# An antibody Fv against a bacterial phosphatase-like domain

The starting design is an antibody Fv that sits across loops and helices of a bacterial beta-lactamase hydrolase-like protein phosphatase-like domain-containing protein. All structures here are computer-generated, and every effect on binding is predicted from them, not measured.

Target: MKKVTGCFYVSSQIDVGSVRLAKEQGFDQIICNRPNNEENDQVDYEVIEAEAIDQGLEFNFVPICSGNINLEAIQKTRQLLSEKKKTLAYCRTGTRCITLWACAKASCKCPDKILENVRDAGYNLDYLREFLIDLKPTS

Starting design: VH: EVQLQQSGAELVKPGASVKISCKASGYTITSYNMNWVKQSRGKSLEWIGYILPNVEYTNYNQRFKGKATLTVDKSSSTAYIQLNSLTSEDSAVYYCARDDDDGPGVLDYWGQGTSVTVSS VL: DIVMTQTTSSLSASLGDRVTISCRASQDISNWLNWYQQKPDGTVKLLLYYASTLQSGVPSRFSGSGSGTDYSLTISNLEPEDIATYYCQQYNTLPLTFGGGTKLEIK

Predicted starting complex, target first:
């Protein structure tokens, strides 16, 4: 797990043991940004969802392929983040998760600060700087 | 198997325009960003820019603003670069290259290249 | 723009040798660096990303090292198919920039 903010964390692919640990660490929800069947031996999201439900965690499936900016996924992520829940998002490496976070936060947070949080978490989204600026609402 | 198949070599006159295609197969084109790279004879590679295919957002290297236009046709799984007002300095091999799943700015699959020769 | 410098433009080596190719960035790029192989026919292949992570399907005789501004690609046990030009590329900051390339030839 990589901390992006006090209430948002990203991870590579998780298993059911990771869901139990997330509950113990005070997480409120799991977001899966990874479609099934990207790799052999990949744990299907339904297996993670079932364990999350058993642990009393919310689970949301917001799939996105890597590098693809999807406006619907950005809007959904923005909605999920507005509820002040301690959130663990996962994909293959965490890159898709933190990308959606960055795009979702662009409406209310300075791109320089967003990119700083991204670097502090061990990622680099500098190539999106201009896109993040352009996502800022004009009205 | 991911493949990027580019259109054939172009021989054009100064002042003309050319449009190079890059057809993606083995993956969904809207799922990965597409980059374009120029290589002049005997010189290094220059990054031209990228397109985010799903939202059709483009970002250009300042050196190529006004020279290059990047587009995508999602229905044919094809990305394009159009080069305008060609001069001899535009003679080069042009590559399309996809971003890697794990690292934006990591070009994991490349097209075979398209030679453009501008001569009078 | 971040300037990537490969001071050695051409390198000759024998089969079975260990070869090291250097790349220097004009500022700290924090390991946001890739290595590419371009065969004589123009075919380009990603070898390594994030300075030292081996791309899937690339032989383990390729390795990367370095940090900050100084990076290296090492090819151990040189094989005939390794005849190519090798480029470093940074992705710390746009625009993406490439080194000038190091052409590897077999004696």
């Amino acid at each position: 797990m990589k901390k992006v903010t006090g209430c948002f964390y990203v991870s590579s692919q998780i298993d059911v043991g990771s869901v139990r640990l997330a509950k113990e660490q005070g997480f409120d929800q799991i977001i899966c940004n990874r479609p099934n069947n990207e790799e052999n031996d990949q744990v299907d999201y339904e297996v993670i969802e079932a364990e999350a439900i058993d642990q009393g965690l919310e689970f949301n499936f917001v799939p996105i392929c890597s590098g693809n900016i999807n406006l619907e996924a950005i809007q959904k992520t923005r909605q999920l983040l507005s509820e002040k829940k301690k959130t663990l998002a996962y994909c293959r490496t965490g890159t898709r998760c933190i990308t959606l976070w960055a795009c979702a936060k662009a409406s209310c947070k300075c791109p320089d600060k967003i990119l700083e949080n991204v670097r502090d978490a061990g990622y680099n989204l500098d190539y999106l700087r201009e896109f993040l600026i352009d996502l800022k609402p004009t009205s | 198997e991911v493949q990027l198949q580019q259109s054939g070599a172009e021989l054009v006159k100064p002042g003309a325009s050319v449009k190079i295609s890059c057809k993606a197969s083995g993956y969904t084109i809207t799922s990965y960003n597409m980059n374009w790279v120029k290589q002049s004879r005997g010189k290094s590679l220059e990054w031209i820019g990228y397109i985010l295919p799903n939202v059709e957002y483009t970002n250009y290297n300042q050196r190529f603003k006004g020279k290059a236009t990047l587009t995508v046709d999602k229905s044919s799984s094809t990305a394009y670069i159009q080069l305008n007002s060609l001069t001899s300095e535009d003679s080069a091999v042009y590559y399309c290259a996809r971003d890697d799943d794990d690292g934006p700015g990591v070009l994991d699959y490349w097209g075979q290249g398209t030679s453009v020769t501008v001569s009078s | 723009d971040i300037v990537m410098t490969q001071t050695t433009s051409s390198l000759s080596a024998s089969l079975g040798d260990r070869v090291t190719i250097s790349c220097r960035a004009s500022q700290d790029i924090s390991n946001w660096l890739n290595w590419y192989q371009q065969k004589p026919d123009g075919t380009v292949k990603l070898l390594l990303y994030y300075a030292s992570t081996l791309q899937s399907g690339v032989p383990s005789r390729f390795s990367g090292s370095g940090s900050g501004t100084d990076y290296s690609l090492t090819i151990s046990n040189l094989e005939p198919e390794d005849i190519a030009t090798y480029y470093c590329q940074q992705y710390n900051t746009l625009p993406l920039t490439f080194g000038g390339g190091t052409k590897l030839e077999i004696k």

Numbering is sequential along each chain. Heavy-chain CDR-H1 meets the target loop around C65 and N68, while CDR-H2 covers target I69, L71 and F131. In CDR-H3, D101 and D102 face target R92, with D101 also reaching target R96. The light chain lies along target R119 to Y127. Each step is compared with the working design, the best so far.

## CDR-H2 and the light-chain edge

Q: What does heavy-chain L52->Y / light-chain Y91->H do?

A: Predicted binding is far weaker, and the starting design stays. Heavy-chain L52 nestles against target I69 and F131, and the light-chain Y91 backbone hydrogen-bonds to target N124. The variant cannot be placed reliably, so its contacts are unknown. Tyrosine may fit poorly in leucine's space, but either substitution could be responsible.

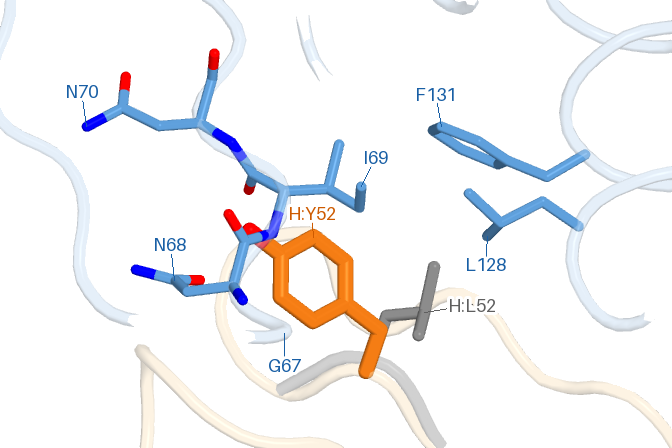
Heavy-chain L52->Y, overlaid on the earlier pose near target I69 and F131, with the old side chain gray, the new one orange and target residues blue. Here and below, any dashes link polar atoms that lie close in one sampled model; a bond that most other predictions lack is treated as absent in the text.

Q: How does heavy-chain L52->P / Y57->F fare?

A: It ranks far lower and is dropped. Again no dependable binding arrangement emerges. Heavy-chain Y57 hydrogen-bonds to target D134 and the E130 backbone, and phenylalanine lacks its hydroxyl. Proline, like tyrosine, may be a poor match for leucine's shape, though the two effects cannot be separated.

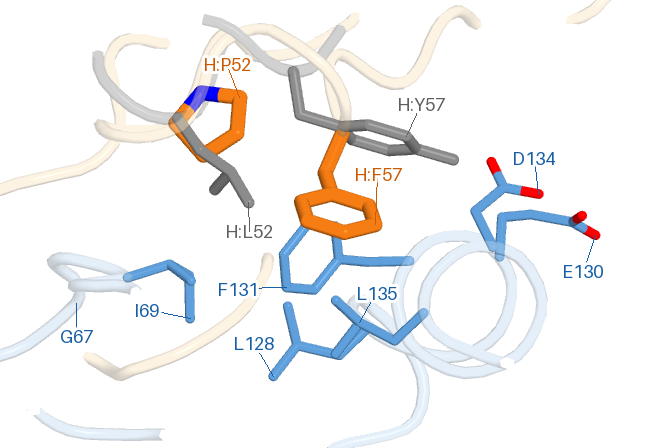
Heavy-chain L52->P / Y57->F, overlaid on the earlier pose near target I69, E130, F131 and D134.

## CDR-H3 and its neighbouring loops

Q: What follows from heavy-chain D108->G?

A: Predicted affinity increases, and this becomes the working design. Neither residue keeps any lasting contact with the target, and heavy-chain D101 actually loses some contact with target S66 and R92. The contacts do not explain the gain.

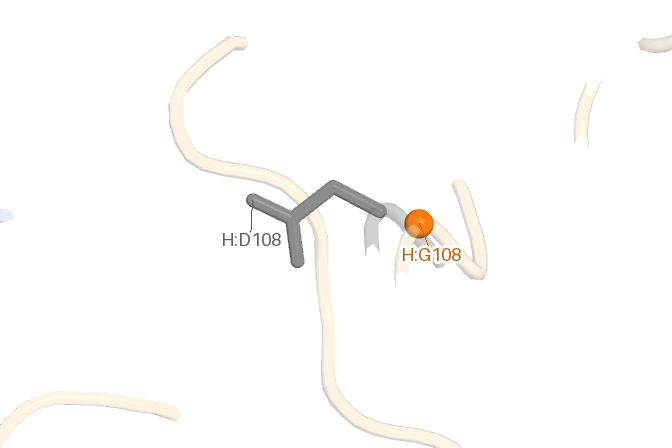
Heavy-chain D108->G, with no target residue near enough to draw.

Q: What about heavy-chain S31->R / P104->A?

A: The pair is computed to be unfavorable and is set aside. Heavy-chain R31 keeps serine's contact with target C65 and its backbone hydrogen bond to target N68. Heavy-chain A104 still rests against target Y127. Losing proline's rigidity might matter, but the unchanged contacts offer no explanation.

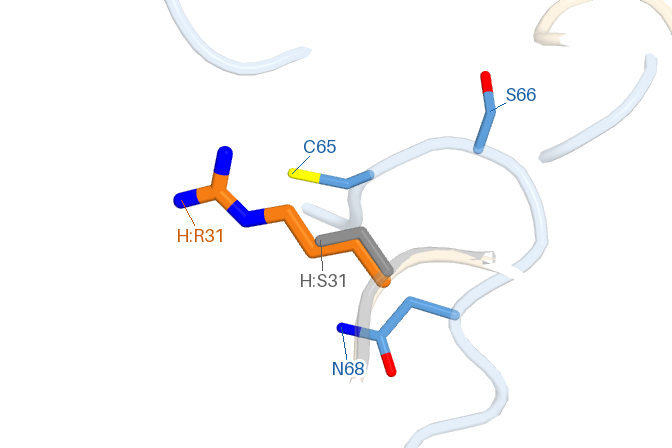
Heavy-chain S31->R beside target C65, S66 and N68.

Q: How does heavy-chain G105->Q / light-chain N92->D compare?

A: Predicted binding is stronger, and both substitutions are carried forward. Heavy-chain Q105 reaches target Y127, which glycine did not. Light-chain D92 retains the backbone hydrogen bonds to target R119 and N124, while its negative charge turns a hydrogen bond with R119 into a salt bridge. Either new interaction could account for the gain.

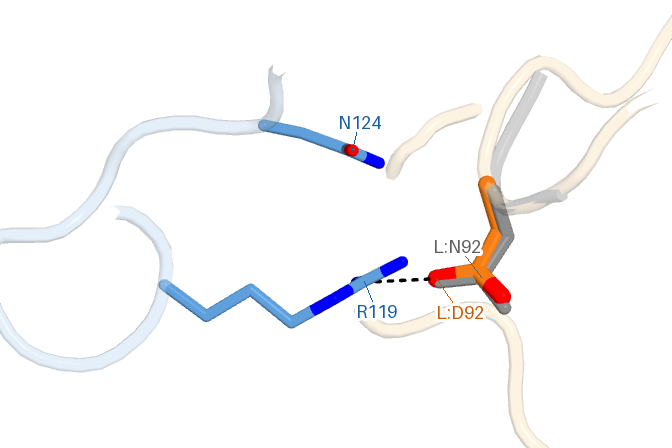
Light-chain N92->D beside target R119 and N124.

Q: What happens with heavy-chain S31->D / D100->L / D101->E?

A: The variant ranks higher, so all three join the working design. Heavy-chain D31 adds a backbone hydrogen bond to target G67, while L100, like the aspartate, only grazes target S66. The backbone bond at heavy-chain 101 moves from target S66 to R92. Heavy-chain D102 now bonds to S66 through its backbone and lies against target R92 and R96, although heavy-chain N54 loses its bond to target I69. A better-seated CDR-H3 is plausible, but no single substitution can be credited.

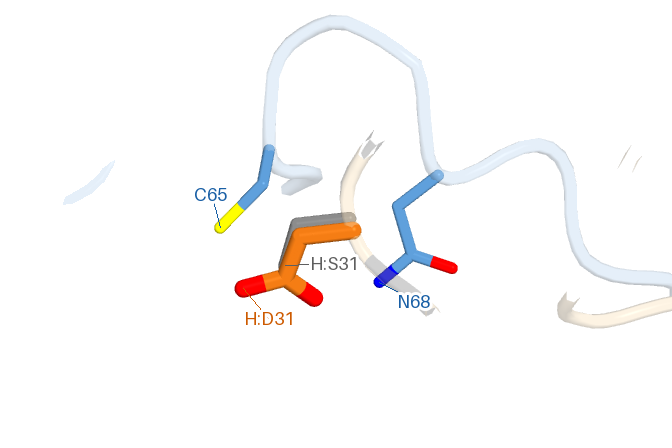
Heavy-chain S31->D beside target C65 and N68.

Q: What is the effect of heavy-chain E101->K?

A: Predicted affinity is essentially unchanged, and E101 stays. The backbone hydrogen bond to target R92 survives. Lysine gains a salt bridge with target E38 but brings positive charge near target R92 and R96, and heavy-chain D102 loses its close fit against R96. These effects may cancel.

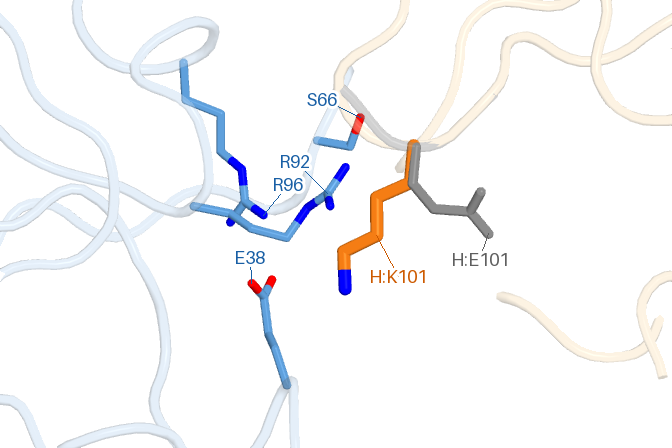
Heavy-chain E101->K among target E38, S66, R92 and R96.

Q: Where does heavy-chain N33->R / D102->E / light-chain L94->F rank?

A: Far lower, and it is not kept. Heavy-chain R33 hydrogen-bonds to target G67 and Y127, which asparagine only brushed, and light-chain F94 keeps leucine's contacts. Heavy-chain E102, however, holds only the salt bridge to target R92, losing target R96 and S66. Backbone bonds from heavy-chain E101 and light-chain Y91 also disappear. Charge alone may not suffice at heavy-chain 102, though the other substitutions could contribute.

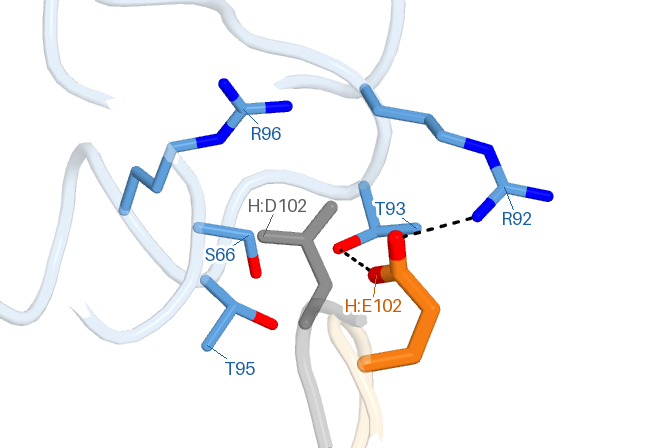
Heavy-chain D102->E near target S66, R92 and R96.

## Along the target loop from C65 to N70

Q: What does heavy-chain T30->A change?

A: The ranking stays about level, and T30 remains. In the working design, threonine makes only a glancing contact with target N68, as does alanine. This side chain apparently contributes little.

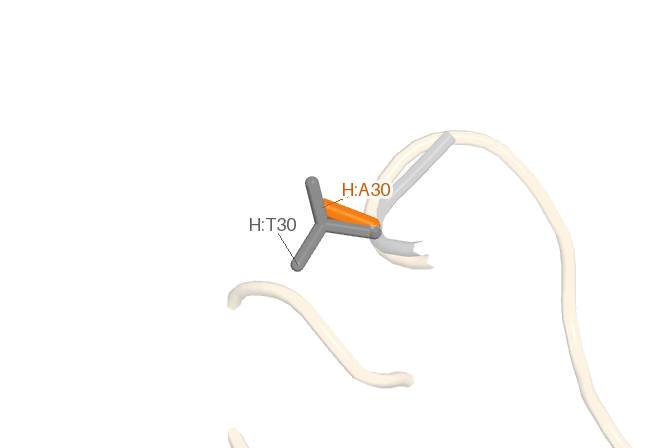
Heavy-chain T30->A, with no target residue close enough to appear.

Q: How does heavy-chain Y32->R / L100->A / Q105->R turn out?

A: Predicted affinity decreases sharply, so the working design stands. Heavy-chain Y32 leans on target S66, L100 skims the same residue, and Q105 touches target Y127. The variant has no trustworthy modelled position. Added arginines may be unwelcome at an arginine-bearing site, but that is conjecture.

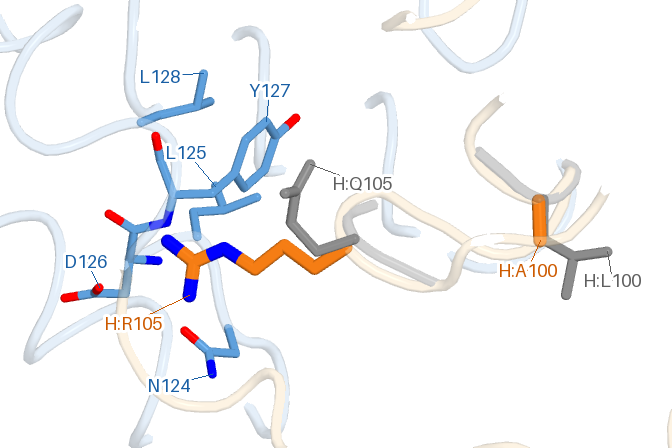
Heavy-chain L100->A / Q105->R, overlaid on the earlier pose near target N124 to L128.

Q: What comes of heavy-chain D31->H / L100->D / light-chain D92->Q?

A: Predicted binding is weaker, and the variant is dropped. Heavy-chain H31 loses the backbone bond to target G67. Heavy-chain D100 remains marginal, but D102 loses its bond to target S66 and its snug fit against target R92 and R96. Neutral light-chain Q92 gives up target R119 altogether. Together these losses probably outweigh a new hydrogen bond from light-chain T93 to target D126.

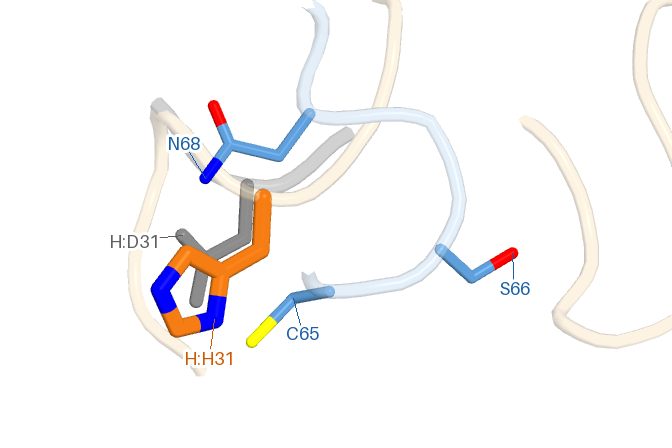
Heavy-chain D31->H beside target C65, S66 and N68.

Q: How does heavy-chain N54->Y perform?

A: It is computed to be about neutral and is not adopted. Asparagine hydrogen-bonds to target N68 and touches target N70, whereas tyrosine lies against both without the bond. Added surface contact may offset the lost polar interaction.

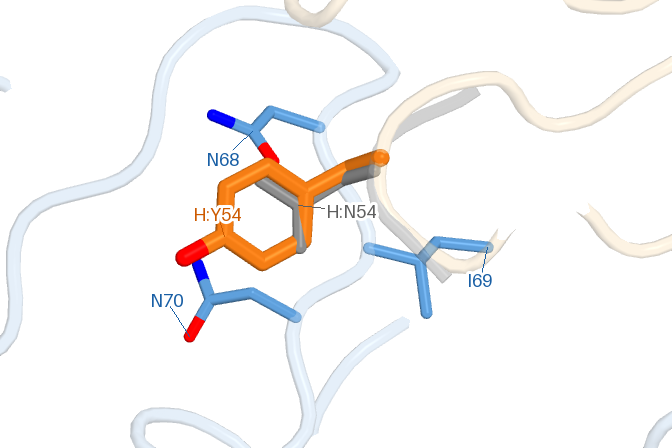
Heavy-chain N54->Y beside target N68, I69 and N70.

## Around target R92 and Y127

Q: What results from heavy-chain Y32->N / D102->R?

A: Predicted affinity decreases, and neither substitution is kept. The smaller heavy-chain N32 hardly reaches target S66. Heavy-chain R102 loses the salt bridges to target R92 and R96 and puts positive charge beside R92. Heavy-chain E101 picks up a salt bridge to R92, apparently without making up for the losses.

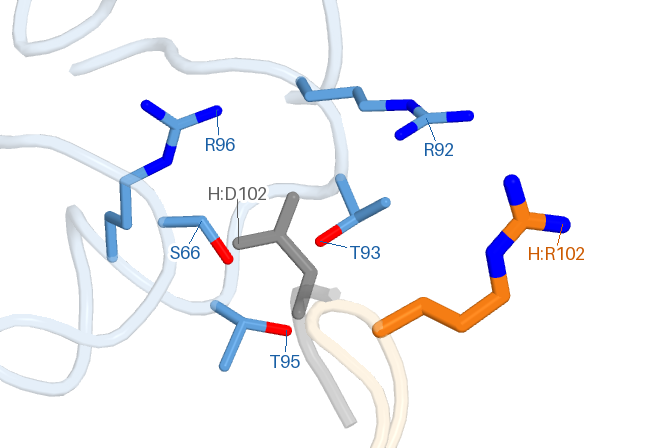
Heavy-chain D102->R near target S66, R92 and R96.

Q: And heavy-chain L100->F / D102->S?

A: This variant ranks lower, leaving the working design in place. Heavy-chain F100 has no persistent target contact, and S102 merely skims target T93 and T95. Heavy-chain E101 takes over the salt bridges to target R92 and R96 but loses its backbone bond. The arginines may be better served from position 102, though the phenylalanine could also matter.

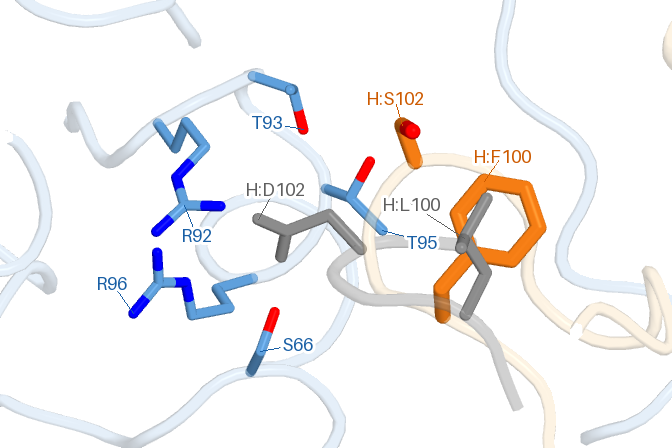
Heavy-chain L100->F / D102->S near target S66, R92, T93, T95 and R96.

Q: What does heavy-chain E101->Q / Q105->I bring?

A: Predicted binding is about the same, so the pair is not adopted. Heavy-chain Q101 keeps the backbone bond to target R92, touches target S66 and hydrogen-bonds to target E38, while heavy-chain D102 loosens against target R96. Heavy-chain I105 meets target Y127 as glutamine does. As with lysine, the backbone at 101 seems to matter more than its charge.

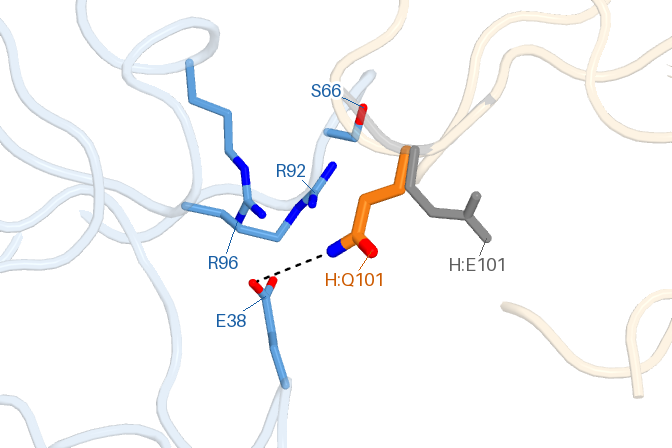
Heavy-chain E101->Q among target E38, S66, R92 and R96.

Q: How does heavy-chain N33->R / light-chain L94->V do?

A: The combination is computed to be unfavorable and is discarded. Heavy-chain R33 again hydrogen-bonds to target Y127, and light-chain V94 preserves contact with target D126 and Y127. Heavy-chain N54 trades target N70 for a bond to the I69 backbone. These contacts do not clearly explain the decline. Both R33 variants also alter light-chain L94, so the cause stays open.

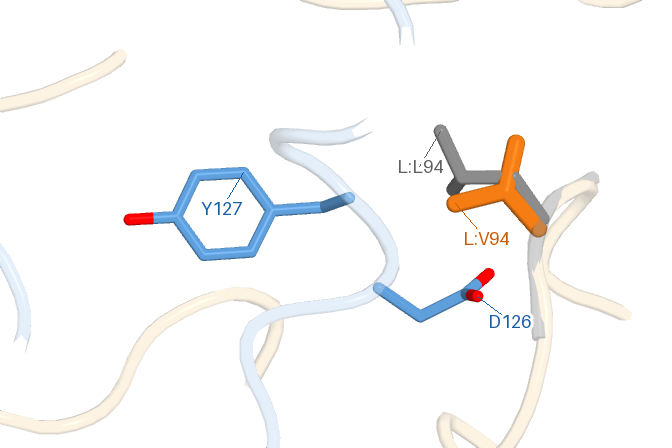
Light-chain L94->V beside target D126 and Y127.

## What the target wants

The best design comes from step 6 and carries heavy-chain S31->D / D100->L / D101->E / G105->Q / D108->G / light-chain N92->D. It ranks far higher than the start, and its interface is modelled with confidence.

Final design: VH: EVQLQQSGAELVKPGASVKISCKASGYTITDYNMNWVKQSRGKSLEWIGYILPNVEYTNYNQRFKGKATLTVDKSSSTAYIQLNSLTSEDSAVYYCARDLEDGPQVLGYWGQGTSVTVSS VL: DIVMTQTTSSLSASLGDRVTISCRASQDISNWLNWYQQKPDGTVKLLLYYASTLQSGVPSRFSGSGSGTDYSLTISNLEPEDIATYYCQQYDTLPLTFGGGTKLEIK

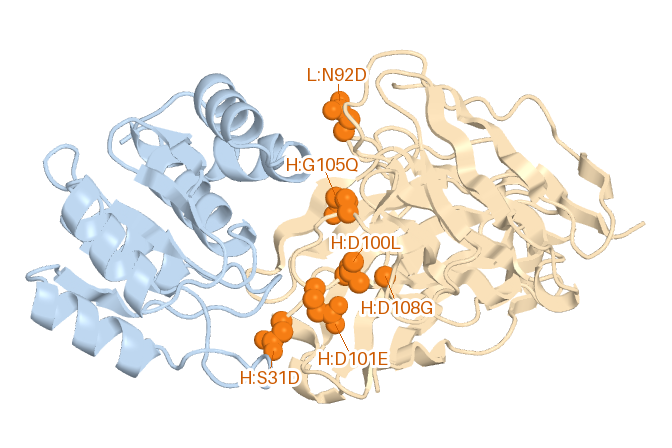
The final complex, with the target pale blue, the binder pale orange and side chains that differ from the start as orange spheres.

The predictions favor aspartates facing the target's arginines: heavy-chain D102 at R92 and R96, and light-chain D92 at R119. They also favor keeping hydrophobic heavy-chain L52 and V55 against target F131, and the hydroxyl-bearing Y57 at target E130 and D134. Target Y127 is surrounded by heavy-chain Y50, P104 and Q105 and light-chain L94, with light-chain W32 covering target G122 to N124. Heavy-chain D31 and Y32 hold the target loop from C65 to N68.

Heavy-chain 30, 54 and 101 tolerate the alternatives tried, and glycine is favored at 108. The predictions argue against lengthening, neutralizing or reversing the charge of heavy-chain D102, replacing L52, or adding arginine to CDR-H1. Each of those warnings comes from combined substitutions, so it suggests a risk without isolating the cause.